A glutamine on one helix of the target sits in the middle of this binding site, within reach of several binder side chains at once. The target is an ABM domain-containing protein from Actinomycetota, and the binder is a nanobody. All structures and outcomes here are computed by a model; none comes from an experiment.

Target sequence: MAVIETHTFRLRAGADEEAFLQTDKLVQTAFIANQPGFVRRTTARGIDREWIVIVLWRSDADATAAAAVPHDSVAAFAGFTEAVATKRYTTLD

Starting nanobody: DVQLQASGGGSVQAGGSLRLSCVASQNLDRFNIVGWYRQVPGSQRERVALIFLGSTDYAGSVEGRFTISRDNAKNSIYLQMNNLKPEDSAVYYCRAAGVRSYWGQGTQVTVSS

Modelled complex:
């Protein structure tokens, strides 16, 4: 069953949004695009400094395996964020 | 805080070369992004070349002609600019970014035809 994983967060005070967006692109191109079971990833700006990253995986196991892989771009991304919440949803198709 | 000092600009004929340097007041390893941007008056600052977590990234207009490098022992970032064209004329700014960004004061490059 495919899964949708959401990550909501706020950028740390004083964070450079351009640097964040450049880091977000690097996570996409250098890491997550190469992970088994990756389907799609979208980053969206919310209100009140909130952001969401939505990732579609082919399976729960693929999402879990990817979360266990260390990568410098993921660590750099995490440095921008606070108040992180992660949720996972099983698709109906 | 971080100070960046850019230098190496100047005037050159088309086809010529210049080498820009940027010296940081702190170790470059604390930054995820280091590199060069440029700006023509009245336009937005545009990306030229970046080193991002060990990978390099070039604007299409400069790929094959410009080379970015860094020397961590000297806290320095370099831009070798070859086969310069009049459209490369701009103020060139160095940048170092972690969570926050720091910018150099810029150095003027002028390429005459």
């Amino acid at each position: 069953m495919a899964v949708i994983e959401t990550h909501t967060f706020r950028l740390r005070a004083g964070a450079d949004e351009e640097a964040f967006l450049q880091t977000d692109k690097l996570v996409q191109t250098a890491f997550i695009a190469n992970q088994p079971g990756f389907v799609r990833r979208t980053t969206a700006r919310g209100i009140d400094r909130e952001w969401i990253v939505i990732v579609l995986w082919r399976s729960d196991a693929d999402a879990t395996a990817a979360a266990a892989v260390p990568h410098d771009s993921v660590a750099a991304f995490a440095g921008f964020t606070e108040a992180v919440a992660t949720k996972r949803y099983t698709t109906l198709d | 805080d971080v100070q960046l000092q850019a230098s190496g600009g100047g005037s050159v004929q088309a086809g010529g070369s210049l080498r820009l340097s940027c010296v940081a007041s702190q170790n470059l390893d604390r930054f995820n992004i280091v590199g060069w941007y440029r700006q023509v008056p009245g336009s937005q600052r545009e990306r030229v070349a970046l080193i991002f977590l060990g990978s390099t990234d070039y604007a299409g207009s400069v790929e094959g002609r410009f080379t970015i490098s860094r020397d961590n022992a000297k806290n320095s970032i370099y831009l070798q600019m070859n086969n310069l064209k009049p459209e490369d004329s701009a103020v060139y700014y160095c940048r170092a970014a972690g969570v926050r960004s720091y910018w150099g004061q810029g150095t003027q490059v002028t390429v005459s035809s």

Numbering is sequential along each chain, not by an antibody convention. The central glutamine is the target's Gln22. Every mutation is in the nanobody, and each mutant is built from and compared with the incumbent, the best design so far.

## Mutant 1

Leu53 to Trp changes a CDR2 residue packed against the target's Leu26, Asp72 and Ser73. Arg95 to Leu, in CDR3, removes salt bridges to target Asp16 and Glu18 and a hydrogen bond to Gln22. Is binding diminished?

Prediction: Yes, greatly. No reliable pose emerges. Added bulk, lost charge or both could be responsible.

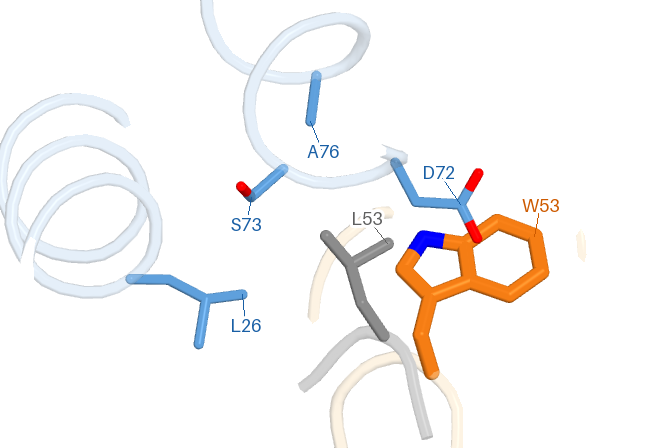
Leu53 to Trp, laid onto the incumbent's pose, with the old side chain gray, the new one orange and target Leu26, Asp72, Ser73 and Ala76 blue. Dashes in these pictures mark polar contacts in a single prediction; the discussion ignores those that don't recur across predictions.

## Mutant 2

Leu53 to Phe alone alters the contact with target Leu26, Asp72 and Ser73. What is the consequence for binding?

Prediction: Reduced binding. The placement becomes uncertain. Phenylalanine is also hydrophobic, so the ring's size or shape is the likely problem.

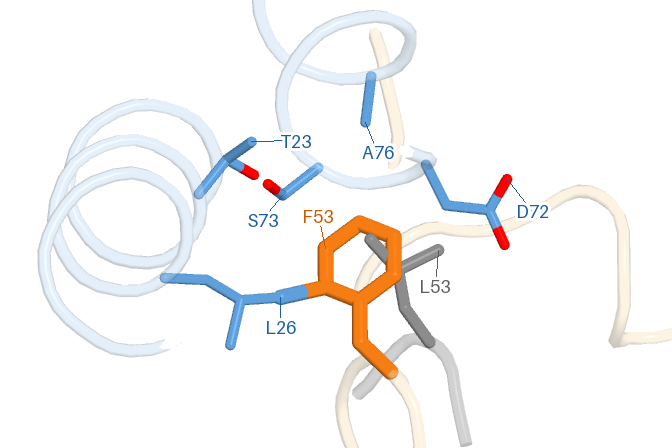
Leu53 to Phe near target Leu26, Asp72 and Ser73.

## Mutant 3

Asn32 to Asp changes a CDR1 residue that grazes target Ala76. Gly98 to Pro changes a CDR3 residue that brushes target Ala19 and Phe80. How does the mutant's affinity compare with the incumbent's?

Prediction: It falls short. The model cannot settle on a pose. Proline may distort the loop, or the new negative charge may suit this acidic site poorly.

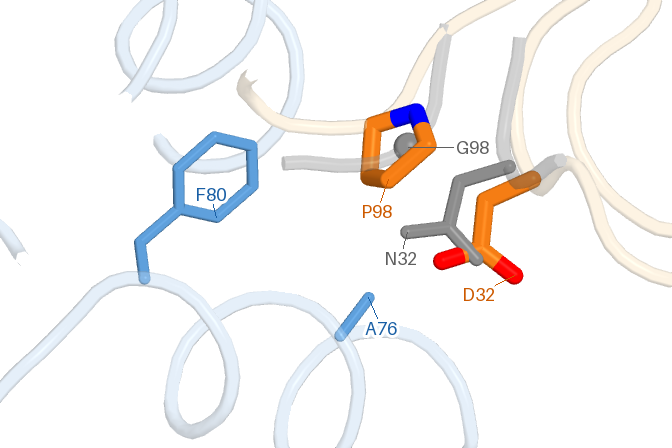
Gly98 to Pro and Asn32 to Asp, laid onto the incumbent's pose, with target Ala76 and Phe80.

## Mutant 4

Phe52 to His replaces a CDR2 ring resting on target Gln22, Thr23 and Leu26. Ala97 to Met lengthens a CDR3 residue that just reaches target Ala19. Is binding impaired?

Prediction: No, it is roughly preserved. His52 keeps Gln22 and Leu26, and Met97 packs against Glu18 and Ala19, but the nanobody's Tyr37 and Arg95 lose their hydrogen bonds to Gln22. Gains and losses may cancel, and the incumbent stays.

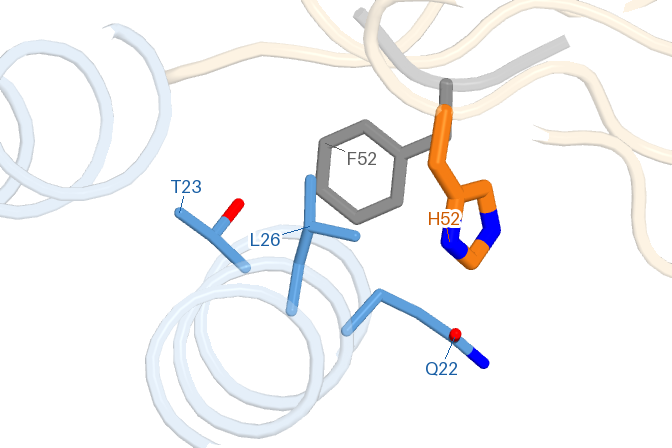
Phe52 to His beside target Gln22, Thr23 and Leu26.

## Mutant 5

Arg95 to Ile replaces the partner of target Asp16, Glu18 and Gln22. True or false: this makes the nanobody a weaker binder.

Prediction: True, it becomes much weaker. No dependable complex forms. Like leucine earlier, isoleucine offers neither charge nor side-chain hydrogen bonds, which this polar patch probably needs.

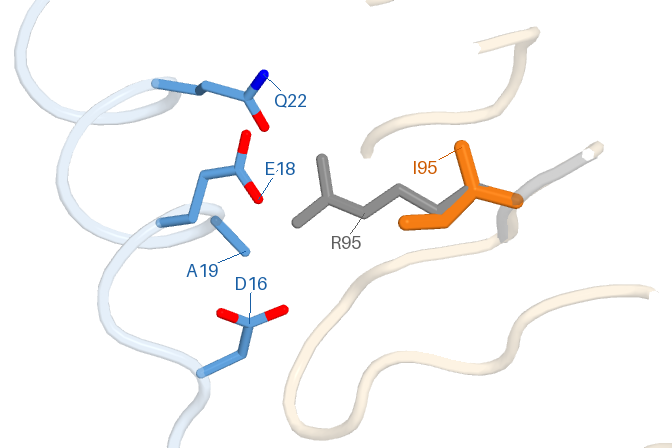
Arg95 to Ile, laid onto the incumbent's pose, with target Asp16, Glu18 and Gln22.

## Mutant 6

Ser55 to Tyr enlarges a CDR2 residue with no steady target contact. Gly98 to Ser adds a side chain at the edge of target Ala19 and Phe80. Is the pair affinity-enhancing, affinity-reducing or neutral?

Prediction: Affinity-enhancing. Tyr55 packs against target Leu26 and Ala30, Ser98 remains peripheral, and the nanobody's Arg95 loses its salt bridge to Glu18. Covering more hydrophobic surface plausibly helps, though neither mutation is tested alone. Both carry forward in the new incumbent.

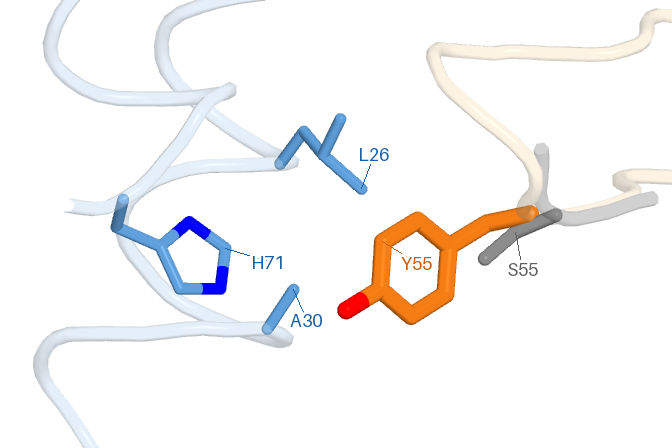
Ser55 to Tyr beside target Leu26, Ala30 and His71.

## Mutant 7

Ile33 to Lys changes a CDR1 residue lying against target Ala19 and Gln22. Leu50 to Met changes a CDR2 residue that skims Gln22. Is binding diminished?

Prediction: Yes, diminished. Lys33 keeps the packing and hydrogen-bonds to target Thr23, Met50 packs against Gln22, and Arg95 regains its bridge to Glu18. These gains do not explain the decline; partly burying lysine's charge might.

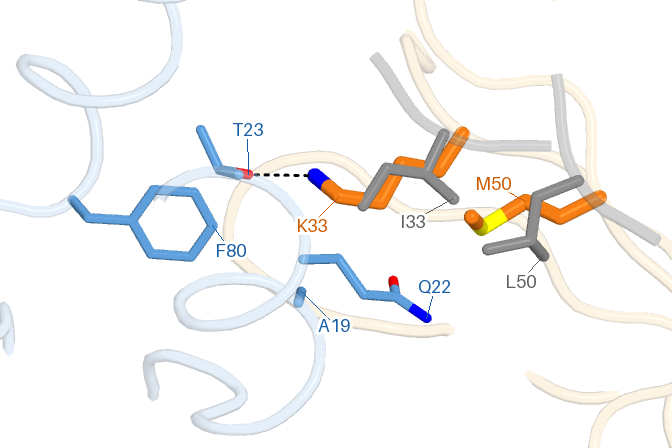
Ile33 to Lys and Leu50 to Met near target Ala19, Gln22 and Thr23.

## Mutant 8

Ile33 to Thr shrinks the residue on target Ala19 and Gln22, while Tyr55 to Glu replaces the ring on target Leu26 and Ala30. How would you summarise the effect on binding?

Prediction: Sharply reduced binding. The pose is no longer trustworthy. Both mutations put polar groups against nonpolar surface, and either could be costly.

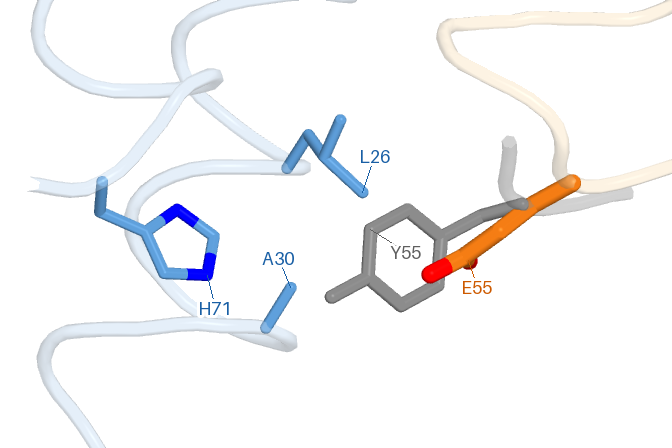
Tyr55 to Glu near target Leu26, Ala30 and His71.

## Mutant 9

Asp57 to Glu lengthens a CDR2 residue that has no lasting contact with the target. How does affinity compare with the incumbent's?

Prediction: It matches closely. Glu57 forms a salt bridge with target Lys25, but such a pair at the rim may gain little over contact with water. The mutation is not kept.

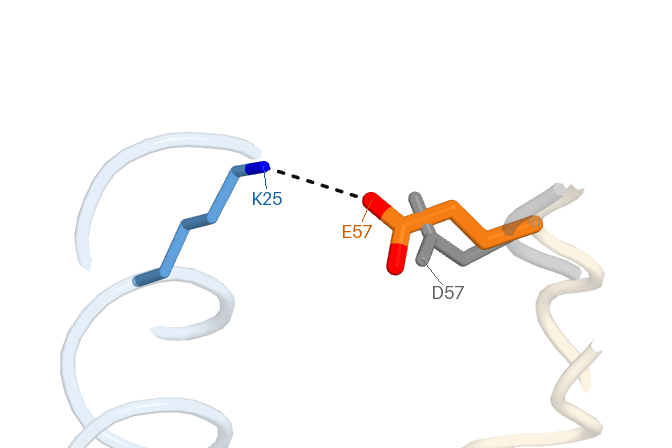
Asp57 to Glu beside target Lys25.

## Mutant 10

Ala97 to Met now comes alone, at the position lightly touching target Ala19. Is binding impaired?

Prediction: Yes, severely. The model finds no convincing pose, perhaps because methionine crowds the interface. It is tolerated in mutant 4, alongside His52 and without Tyr55 or Ser98, so its effect seems to depend on context.

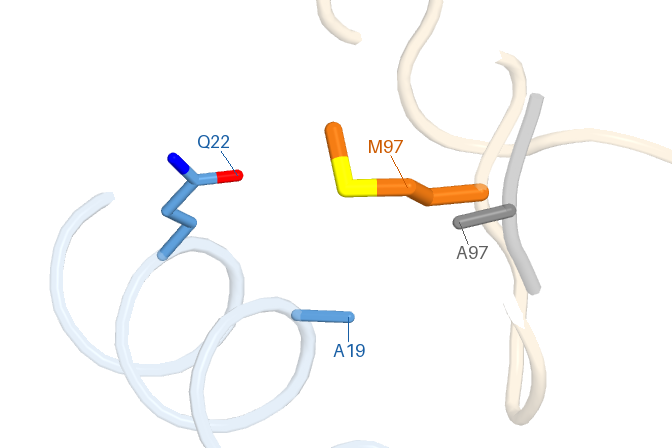
Ala97 to Met near target Ala19 and Gln22.

## Mutant 11

Phe52 to Tyr adds a hydroxyl to the ring on target Gln22, Thr23 and Leu26. Arg100 to Phe changes a CDR3 residue now only grazing target Gly14 and Asp16. True or false: binding weakens.

Prediction: False; it barely shifts. Tyr52 keeps the same partners, and Phe100 lies against target Gly14 and Ala15. Neither seems to add much, though opposing effects could cancel. The incumbent stays.

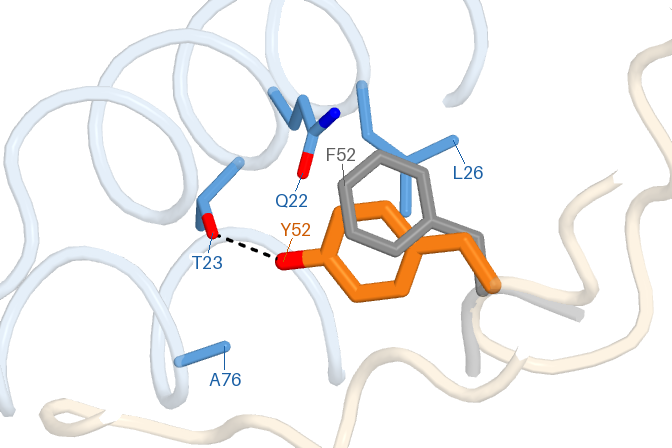
Phe52 to Tyr beside target Gln22, Thr23 and Leu26.

## Mutant 12

Asn32 to Tyr enlarges the residue at the fringe of target Ala76. Thr56 to Ile changes a CDR2 residue without a steady target contact. Is the pair affinity-enhancing, affinity-reducing or neutral?

Prediction: Affinity-reducing. Tyr32 packs against target Ala76 and Phe80, Ile56 stays clear, and Arg95 recovers its bridge to Glu18. The contacts leave the loss unexplained.

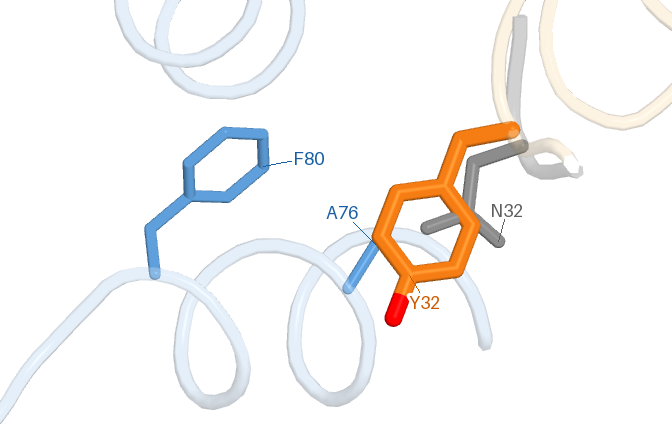
Asn32 to Tyr beside target Ala76 and Phe80.

## Mutant 13

Ile33 to Leu substitutes an isomer against target Ala19 and Gln22. Is binding diminished?

Prediction: Yes, greatly. The nanobody has no secure placement. With size and hydrophobicity nearly unchanged, isoleucine's branching close to the backbone probably matters, although the similarly branched threonine also belongs to a losing pair.

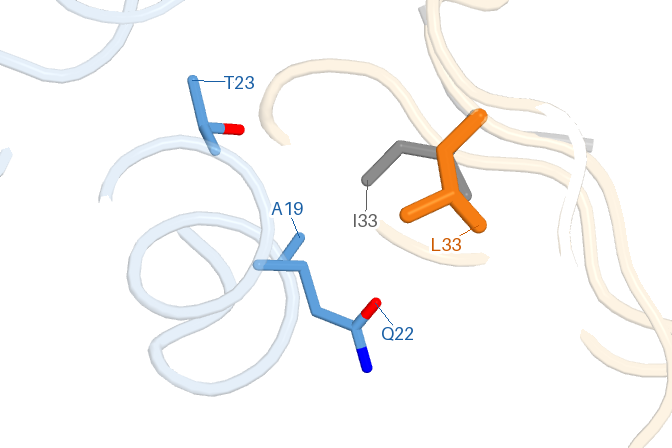
Ile33 to Leu near target Ala19, Gln22 and Thr23.

## Mutant 14

Phe52 to Ile removes the ring on target Gln22, Thr23 and Leu26. Leu53 to Glu changes its neighbour, on target Leu26, Asp72 and Ser73. What happens to binding?

Prediction: Much reduced binding. No clear pose results. Glu53 could repel Asp72 and cover Leu26 poorly, but Ile52 may share the blame.

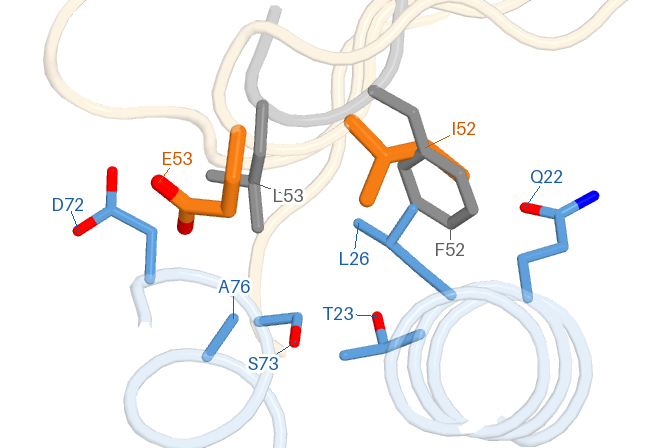
Leu53 to Glu and Phe52 to Ile near target Gln22, Leu26 and Asp72.

## Mutant 15

Arg100 to Asn changes the light contact with target Gly14 and Asp16. Ser101 to Asn replaces a CDR3 residue that rests against Asp16 and hydrogen-bonds to it. How does affinity compare with the incumbent's?

Prediction: It falls far short. The docking becomes unreliable. Since phenylalanine is tolerated at position 100 in mutant 11, losing serine's compact hydrogen bond is the likelier cause, though it is not isolated.

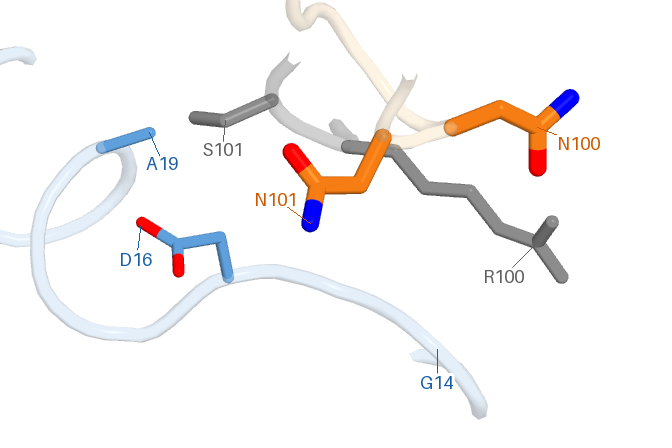
Ser101 to Asn and Arg100 to Asn near target Gly14, Asp16 and Ala19.

## Mutant 16

Tyr55 to Phe removes just the hydroxyl from the ring on target Leu26 and Ala30. Is binding impaired?

Prediction: Yes, impaired. Phe55 touches the same residues, so the contacts offer no explanation. The hydroxyl may help by giving the ring a polar edge toward water.

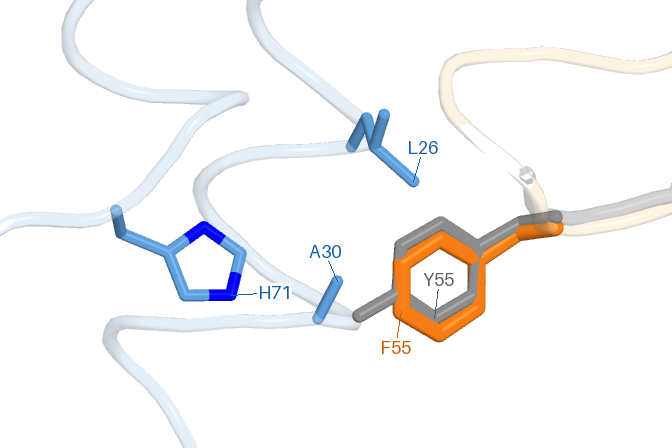
Tyr55 to Phe beside target Leu26, Ala30 and His71.

## Mutant 17

Phe52 to Asn puts a small amide in place of the ring on target Gln22, Thr23 and Leu26. True or false: the nanobody becomes a weaker binder.

Prediction: False, it becomes much stronger. Asn52 hydrogen-bonds to the backbone of Gln22 and still packs against Leu26, while the nanobody's Leu50 now packs against Gln22. A well-placed hydrogen bond and a closer fit probably outweigh the lost ring. This mutant becomes the incumbent.

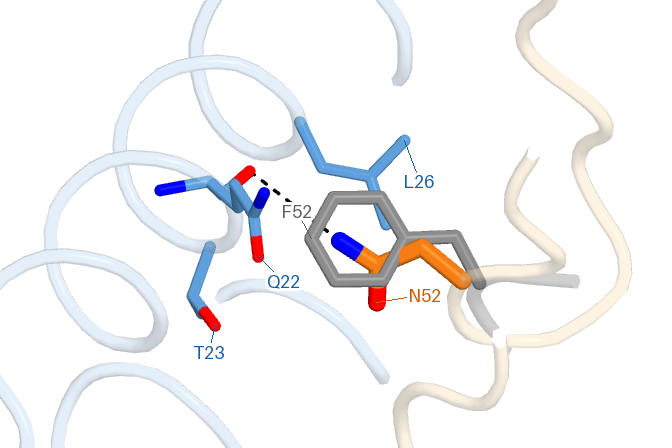
Phe52 to Asn beside target Gln22, Thr23 and Leu26.

## Mutant 18

Asn52 to His replaces the amide that bonds to target Gln22 and touches Leu26. Tyr55 to Ser removes the ring on target Leu26 and Ala30. Is the pair affinity-enhancing, affinity-reducing or neutral?

Prediction: Affinity-reducing. His52 packs against Gln22, Thr23 and Leu26 without the backbone bond, and Ser55 scarcely reaches Leu26. The nanobody's Ile33 takes over from Leu50 in packing against Gln22. Losing the hydrogen bond, the ring or both could explain the drop.

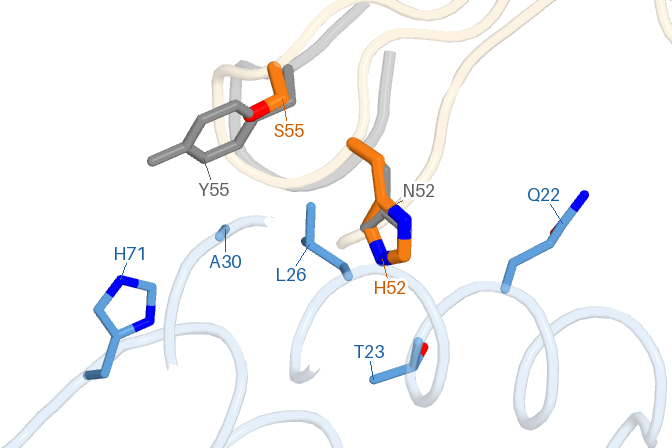
Asn52 to His and Tyr55 to Ser near target Gln22, Leu26 and Ala30.

## What the target wants

The best design is mutant 17, which carries Phe52 to Asn, Ser55 to Tyr and Gly98 to Ser. It has a confidently modelled interface and is predicted to bind far better than the starting nanobody.

Final sequence: DVQLQASGGGSVQAGGSLRLSCVASQNLDRFNIVGWYRQVPGSQRERVALINLGYTDYAGSVEGRFTISRDNAKNSIYLQMNNLKPEDSAVYYCRAASVRSYWGQGTQVTVSS

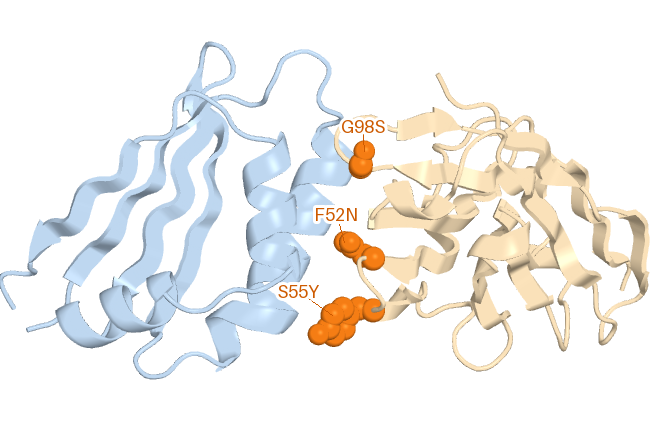
The whole final complex, with the target pale blue, the nanobody pale orange and the side chains that differ from the start as orange spheres.

The predictions favor hydrogen bonds around the target's Gln22, supplied by a small amide at nanobody position 52, Arg95 and the framework's Tyr37, which also bonds to target Glu18. At target Asp16, they favor the positive charge of Arg95, with Ser101 and the backbone of Val99 adding hydrogen bonds; the latter two positions lack isolated tests.

Nonpolar contacts appear to need particular shapes: isoleucine at nanobody position 33 against target Ala19, leucine at 53 against Leu26, and tyrosine rather than phenylalanine at 55 against Leu26 and Ala30.

The predictions argue against aliphatic replacements for Arg95, rings at 53, and methionine at 97 in the improved background. Acids at 53 or 55 and proline at 98 are also suspect, though tested only in pairs. Extra contacts at the rim, near target Lys25, Gly14 or Phe80, bring no predicted gain in these mutants.